# Editing an antibody Fv against a heavy metal transport/detoxification protein

A loop cysteine, the first of a CxxC pair, marked the binding site on the target, a heavy metal transport/detoxification protein from the Terrabacteria group. All structures and binding effects described here were computed, not measured.

Target sequence: MKKTIIIEGMSCGHCEKRVKKALEDFAEIESAEVSADNDQAVIDLNKAAEEDKLAAAIEAVGYKFIKIV

Starting Fv: VH: QVQLVQSGGEVKKPGASVKVSCKASGYGSDIHEVSWVRQAPGQGLEWMGWIDSVIDETKYAQKVQGRVSMTIDTHTSTANMELRSLRSDDTAVYYCAKKAQPSRGSPNLYGKLVWGQGTTVTVSS VL: DVVMTQSPLSLPVTLGQPASISCRSSQSVQGSEGQSYLSWFQQRPGQSPRRLIYKLSNRVSGVPDRFSGSGSGTDFTLKISRVEAEDVGVYYCMQNLEPPWTFGGGTKVEIK

Structure prediction before any mutation:
Amino acid sequence: MKKTIIIEGMSCGHCEKRVKKALEDFAEIESAEVSADNDQAVIDLNKAAEEDKLAAAIEAVGYKFIKIV
Amino acid sequence: QVQLVQSGGEVKKPGASVKVSCKASGYGSDIHEVSWVRQAPGQGLEWMGWIDSVIDETKYAQKVQGRVSMTIDTHTSTANMELRSLRSDDTAVYYCAKKAQPSRGSPNLYGKLVWGQGTTVTVSS
Amino acid sequence: DVVMTQSPLSLPVTLGQPASISCRSSQSVQGSEGQSYLSWFQQRPGQSPRRLIYKLSNRVSGVPDRFSGSGSGTDFTLKISRVEAEDVGVYYCMQNLEPPWTFGGGTKVEIK
């Protein structure tokens, strides 16, 4: 199951690696494809994940969680 | 808002080493990534390198590669930069910088950097 | 290393008038989807730098809307629509697509 997280503040090329690491640390996430160009991360979930926990993880590494679409 | 407070200025002889510390305090003071930038007298900004403890990466500018070490101590919220084998052209003000930490529900801080006050390192014989 | 070239080196301006600062990169600073990783910094006299613009045209929170960034290819511009006295200082462009991140040489803005 794929979902897209809208993220603001990815101001550098390596920001994608940091967000990818934070998201892929979740057992619920099979993989994350992060694009600073598009202000988003596409996550492939193997089971449901709590939005508040995803938001906290992104904010902890310095970016703003906006929403999941 | 977080503040970065750097160690005091130093005068060194060529061939010595210097260690500049950068301590984060206040709201959002967790340190996971720090950039180091220097500015020689009357000159522009020069990126020296960066350390990221989230992805375990450290990158240095080619000009200082082999002479510089950067570390982060997350327990004390302190970043350190050590520059070895000092030369007269290492005379500069040294800055640390980190991203401002956003929080949910607040106005965004995205793209904002917090800078230390600068540390003057003078290398003279 | 990506070389960033700024012009002019010094820019005397009249209060209330527009100002424009140019920056050119020696190679592309675009990500895989075409976004340019070009930042603008301001350093007021005696102060630490601050970022004004990231990713070409995104204003950092708290930066007045008289500052705007634009560009195409390897040519970039910072514009100040109406210069105020507090805008005195040195302005730097920087690419941060990939390390080493590199600054331009700076443009000193001063009131004439």
């Amino acid at each position: 199951m794929k979902k897209t997280i809208i993220i603001e503040g990815m101001s550098c090329g390596h920001c994608e690696k940091r967000v990818k690491k934070a998201l892929e640390d979740f057992a619920e996430i099979e993989s994350a494809e992060v694009s600073a160009d598009n202000d988003q991360a596409v996550i492939d979930l193997n089971k449901a994940a709590e939005e508040d926990k995803l938001a906290a993880a992104i904010e902890a590494v310095g970016y703003k969680f906006i929403k999941i679409v | 808002q977080v503040q970065l407070v750097q160690s005091g200025g130093e005068v060194k002889k060529p061939g010595a080493s210097v260690k500049v510390s950068c301590k984060a305090s206040g709201y959002g003071s967790d340190i996971h990534e720090v950039s180091w930038v220097r500015q020689a007298p009357g000159q522009g900004l020069e990126w020296m390198g960066w350390i990221d403890s989230v992805i375990d990466e450290t990158k240095y500018a080619q000009k200082v590669q082999g002479r510089v070490s950067m570390t982060i101590d997350t327990h004390t919220s302190t970043a350190n930069m050590e520059l070895r084998s000092l030369r007269s052209d290492d005379t500069a003000v040294y800055y640390c910088a980190k991203k401002a930490q956003p929080s949910r529900g607040s106005p965004n801080l995205y793209g904002k950097l917090v800078w230390g006050q600068g540390t003057t390192v003078t290398v003279s014989s | 290393d990506v070389v960033m070239t700024q012009s002019p080196l010094s820019l005397p301006v009249t209060l209330g008038q527009p100002a424009s600062i140019s920056c050119r990169s020696s190679q592309s600073v675009q990500g895989s989807e075409g976004q340019s990783y070009l930042s603008w910094f301001q350093q007021r006299p005696g102060q630490s730098p601050r970022r004004l613009i990231y990713k070409l045209s995104n204003r950092v929170s708290g930066v007045p809307d008289r500052f705007s960034g634009s560009g195409s290819g390897t040519d970039f511009t910072l514009k100040i629509s109406r210069v105020e006295a507090e805008d005195v200082g040195v302005y730097y462009c920087m690419q941060n697509l990939e390390p080493p991140w590199t600054f331009g040489g700076g443009t000193k803005v001063e009131i004439k």

Numbering ran sequentially along each chain. Antibody residues are marked VH or VL, and unmarked residues belong to the target. Each variant was built on, and compared with, the working design: the best so far, initially the starting Fv.

## Variant 1

Changing S to Y at VH position 106 and Y to H at VL position 37 was expected to reduce affinity. VL Y37, in CDR-L1, had rested against target S11, C12, A36 and D37, hydrogen bonding to the side chain and backbone of D37. VH S106, in CDR-H3, had only grazed K64. The variant could not be placed reliably on the target, so its contacts remained unknown, and it was dropped.

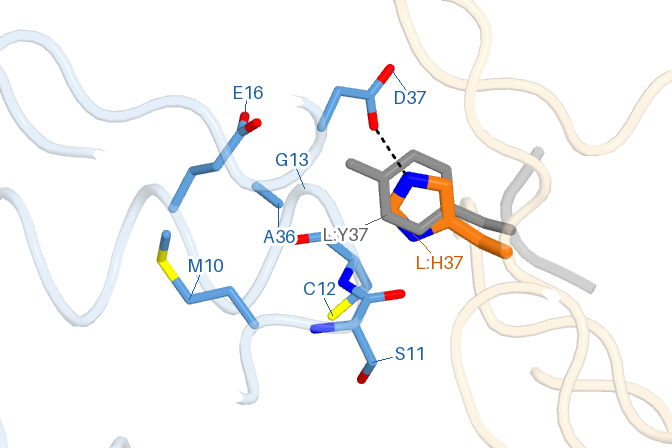
VL Y to H at position 37 near target S11, C12 and D37, with the old side chain gray, the new one orange and the target blue. In every panel, a dashed line is a polar contact in that particular model; the text counts only contacts that most of the models share.

## Variant 2

Two VL edits, Y to F at position 37 and K to T at position 55, were expected to reduce affinity and were discarded. VL K55, in CDR-L2, had formed a salt bridge with D39 and hydrogen bonds to the M10 and A36 backbones. No dependable model emerged, but losing that charge and the tyrosine hydroxyl plausibly left an acidic patch short of partners.

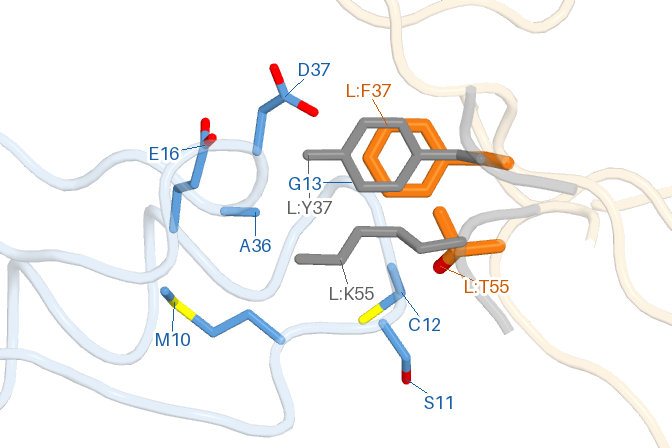
VL Y to F at position 37 and K to T at position 55, near target M10, A36 and D37.

## Variant 3

In VL, S to K at position 32 and Q to K at position 35 were together expected to enhance affinity, and both entered the working design. The original CDR-L1 residues had each bonded to D37 through their backbones. VL K35 kept that bond and its packing and added a hydrogen bond to the D37 backbone, while VL K32 only brushed D37. Extra positive charge near this aspartate may have helped.

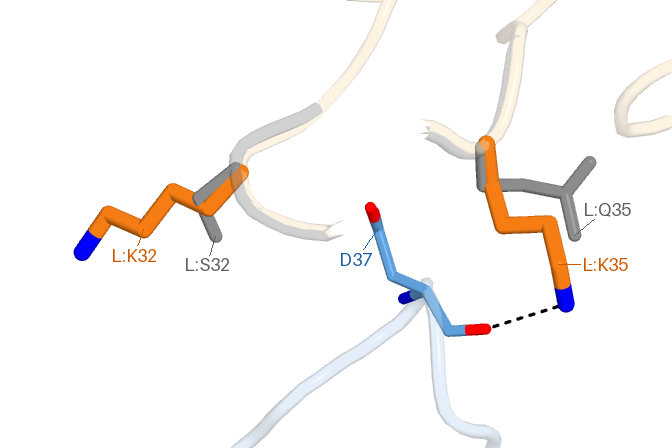
VL S to K at position 32 and Q to K at position 35, beside target D37.

## Variant 4

The VH edits E to D at position 57 and P to I at position 102 were expected to reduce affinity, and neither was kept. VH D57, in CDR-H2, lost the glutamate's salt bridge to K17, probably because it was shorter. In CDR-H3, VH I102 lay against E59, Y63 and K64, whereas proline had met G62. The broader packing evidently did not rescue the pair.

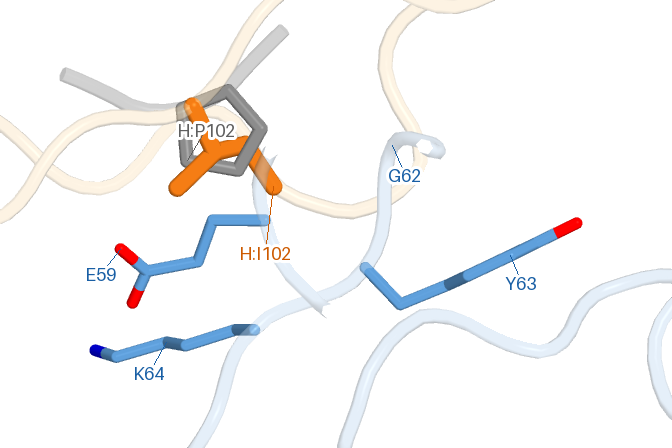
VH P to I at position 102, with target E59, G62, Y63 and K64.

## Variant 5

Reduced affinity was expected from Y to R at VH position 110 with G to Y at VH position 111, so both were set aside. VH Y110 had leaned on E8 and K64, but arginine scarcely reached E8 and may have been repelled by K64. VH Y111 gained packing against G9 and S11 and a hydrogen bond to the G9 backbone, without a net benefit.

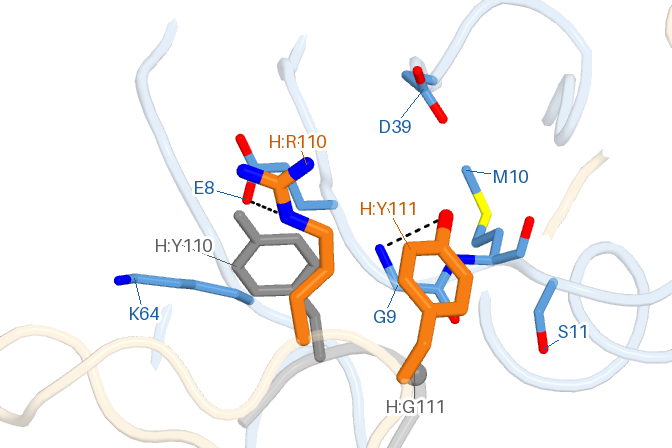
VH Y to R at position 110 and G to Y at position 111, near target E8, G9, S11 and K64.

## Variant 6

Pairing K to Y at VL position 35 with N to S at VL position 96 was expected to reduce affinity, leaving the working design as it was. VL Y35 still lay against D37 but gave up the charge and the bond to that residue's backbone. VL S96, in CDR-L3, preserved the asparagine's contacts with S11, C12 and G13. Nearby, VL K55 lost its bond to M10. Neither edit could be singled out.

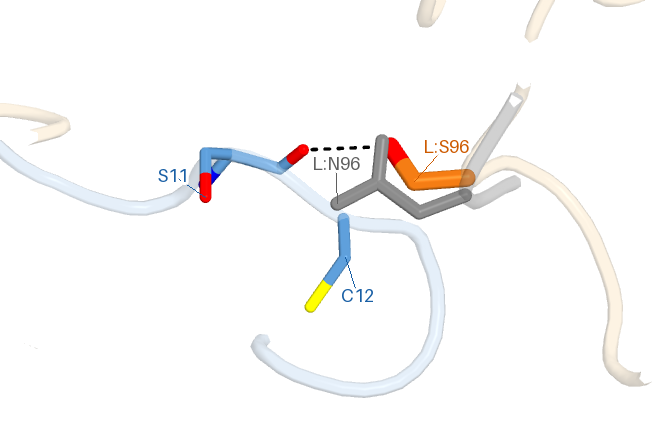
VL N to S at position 96, beside target S11 and C12.

## Variant 7

A single edit, Y to I at VH position 110, was expected to enhance affinity and was carried forward. Isoleucine packed against E8 and K64 as tyrosine had, and VL K32 gained a backbone bond to D37. A compact nonpolar group may have suited the carbon stems of E8 and K64 better than tyrosine or arginine, although the contacts did not settle this.

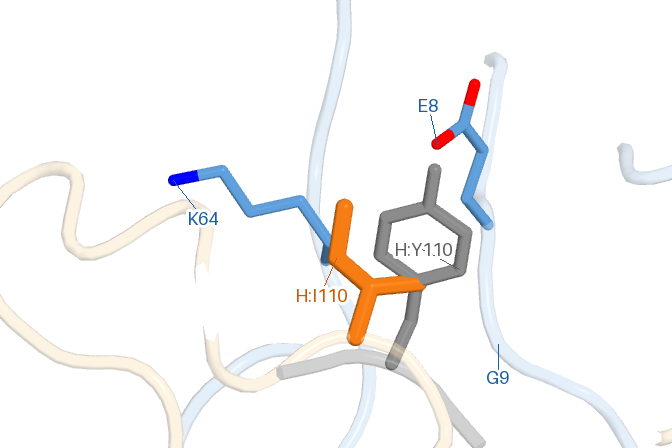
VH Y to I at position 110, with target E8, G9 and K64.

## Variant 8

Changing P to L at VH position 102 and Y to L at VL position 37 was expected to reduce affinity greatly, and the pair was rejected. VH L102 kept the proline's contacts and added E59. VL L37, with neither ring nor hydroxyl, held on to C12 alone, while VL K55 and VL N96 lost their bonds to the M10 and S11 backbones, respectively. This frayed network seemed the likelier cause.

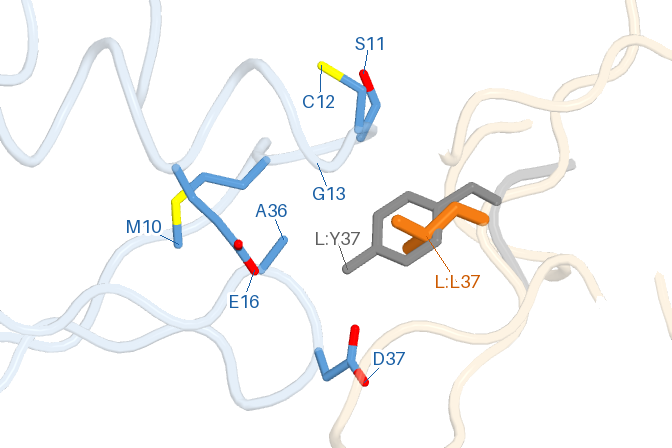
VL Y to L at position 37, near target M10, S11, C12 and D37.

## Variant 9

Together, H to Q at VH position 32 and N to K at VL position 58 were expected to enhance affinity, and both were adopted. In CDR-L2, VL N58 had made no lasting contact, whereas the longer, positive lysine formed salt bridges with E8 and D39. VH Q32, in CDR-H1, stayed peripheral like the histidine, skimming R18, A60 and V61. The salt bridges offered the readiest explanation, but neither edit was tested alone.

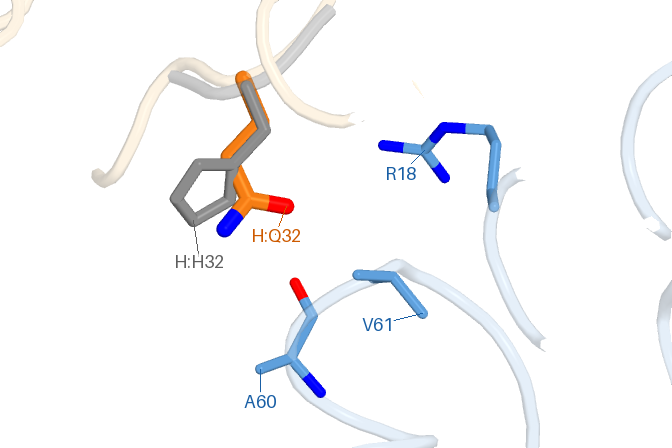
VH H to Q at position 32, near target R18, A60 and V61.

## Variant 10

The combination of A to W at VH position 100 and K to G at VL position 32 was expected to reduce affinity and was dropped. Before and after, these positions only grazed G62 and D37, respectively. Elsewhere, VH Q32 and VL N96 gained hydrogen bonds while VL Y54 lost its bond to G9. The contacts gave no clear explanation, though removing charge near D37 may have mattered.

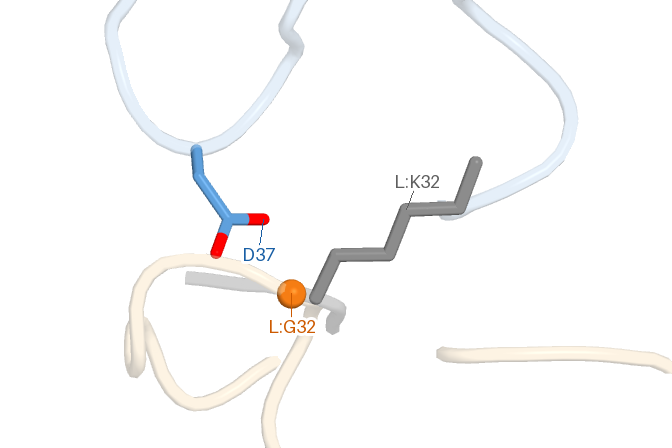
VL K to G at position 32, beside target D37.

## Variant 11

With P to A at VH position 102 and N to D at VL position 96, reduced affinity was expected, and neither edit stayed. The smaller alanine gave up the proline's packing against G62, Y63 and K64. VL D96 retained the contacts with C12 and G13, but placing a charge there may have carried a desolvation cost.

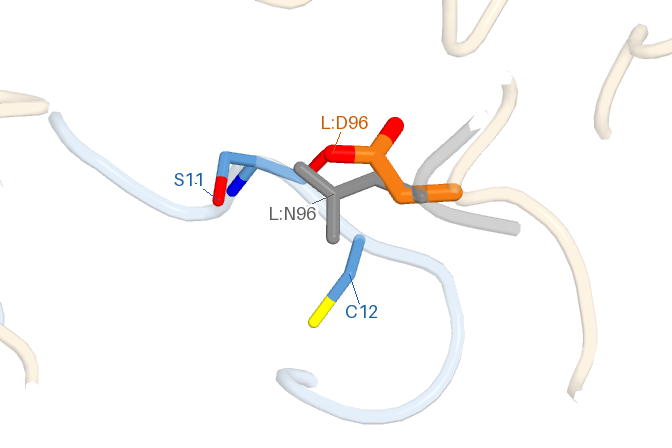
VL N to D at position 96, beside target S11 and C12.

## Variant 12

Editing N to E at VH position 108 and P to L at VL position 99 was expected to leave affinity about the same, so the working design stood. Neither position engaged the target consistently, before or after. A new salt bridge from VH E33 to R18 may have offset a lost backbone bond between VL L97 and G13.

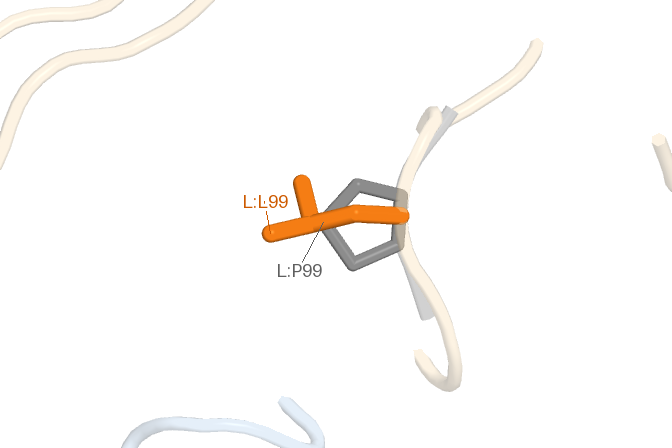
VL P to L at position 99, with no target residue close enough to draw.

## Variant 13

Little change in affinity was expected from L to I at VH position 113 with K to Q at VL position 35, and neither was retained. The VH position lacked stable target contact with either isomer. VL Q35 matched the lysine's packing and backbone bond to D37.

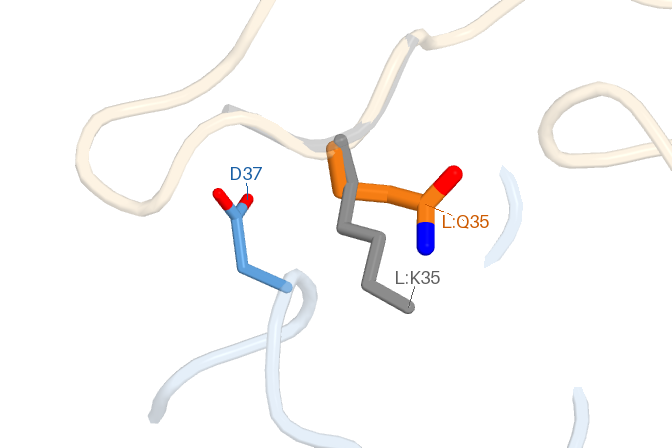
VL K to Q at position 35, beside target D37.

## Variant 14

On its own, K to Q at VL position 35 was expected to leave affinity essentially unchanged, and lysine stayed. The D37 contacts persisted, as suited a bond made through the antibody backbone. This charge therefore appeared dispensable, hinting that VL K32 had mattered more in variant 3, although the background had since changed.

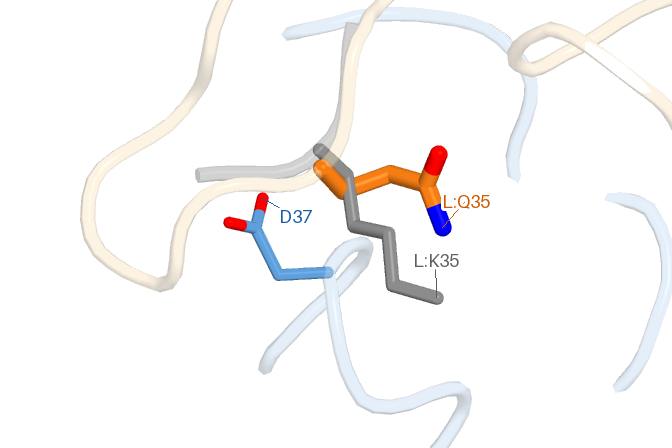
VL K to Q at position 35, shown with target D37.

## Variant 15

Combining P to I at VH position 102 with Y to K at VL position 37 was expected to reduce affinity, and both edits were discarded. VH I102 added E59 to the proline's contacts. VL K37 formed a salt bridge with D37 but packed against C12 alone, suggesting that charge could not replace the tyrosine's broad fit.

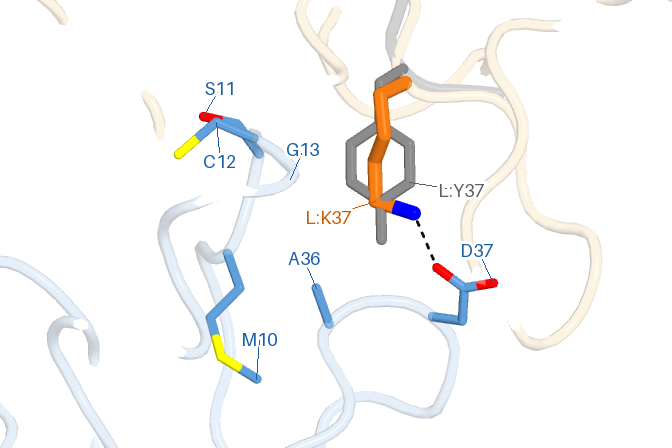
VL Y to K at position 37, near target S11, C12, A36 and D37.

## The final design

Variant 9 was the best overall and was expected to enhance affinity greatly over the start. In VH it carried H to Q at position 32 and Y to I at position 110. In VL it carried S to K at position 32, Q to K at position 35 and N to K at position 58.

Final Fv: VH: QVQLVQSGGEVKKPGASVKVSCKASGYGSDIQEVSWVRQAPGQGLEWMGWIDSVIDETKYAQKVQGRVSMTIDTHTSTANMELRSLRSDDTAVYYCAKKAQPSRGSPNLIGKLVWGQGTTVTVSS VL: DVVMTQSPLSLPVTLGQPASISCRSSQSVQGKEGKSYLSWFQQRPGQSPRRLIYKLSKRVSGVPDRFSGSGSGTDFTLKISRVEAEDVGVYYCMQNLEPPWTFGGGTKVEIK

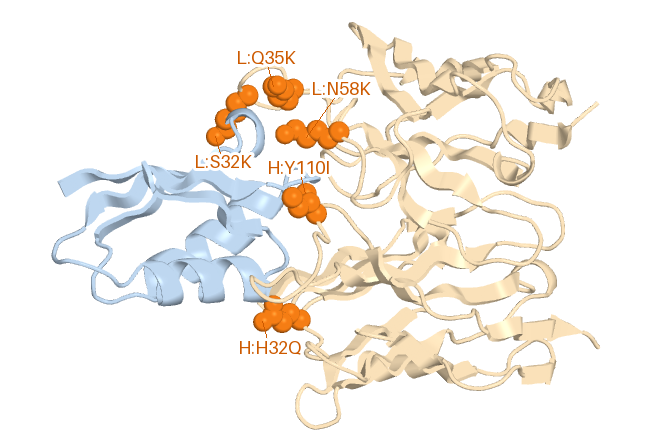
The final complex, with the target pale blue, the antibody pale orange and side chains that differ from the start as orange spheres.

## What the target wanted

The predictions favored positive charge facing the acidic E8, D37 and D39, with lysines at VL positions 55 and 58 forming salt bridges and one at VL position 32 possibly helping. VL position 35 accepted lysine or glutamine. Beside the cysteine loop they favored tyrosine at VL position 37, supplying both a ring and a hydroxyl, and against E8 and K64 they favored isoleucine at VH position 110.

Along the target's basic helix, acidic VH D52 and VH E57 paired with R18 and K17, while VH W50 and VL W101 packed against H14. VH P102 covered G62 to K64, and VH R104 paired with E51 and D52.

The predictions argued against replacing VL Y37, VL N96 or VH P102, shortening VH E57, or removing the charge of VL K55. Each of those edits had a companion, however, so their individual costs remained inferences.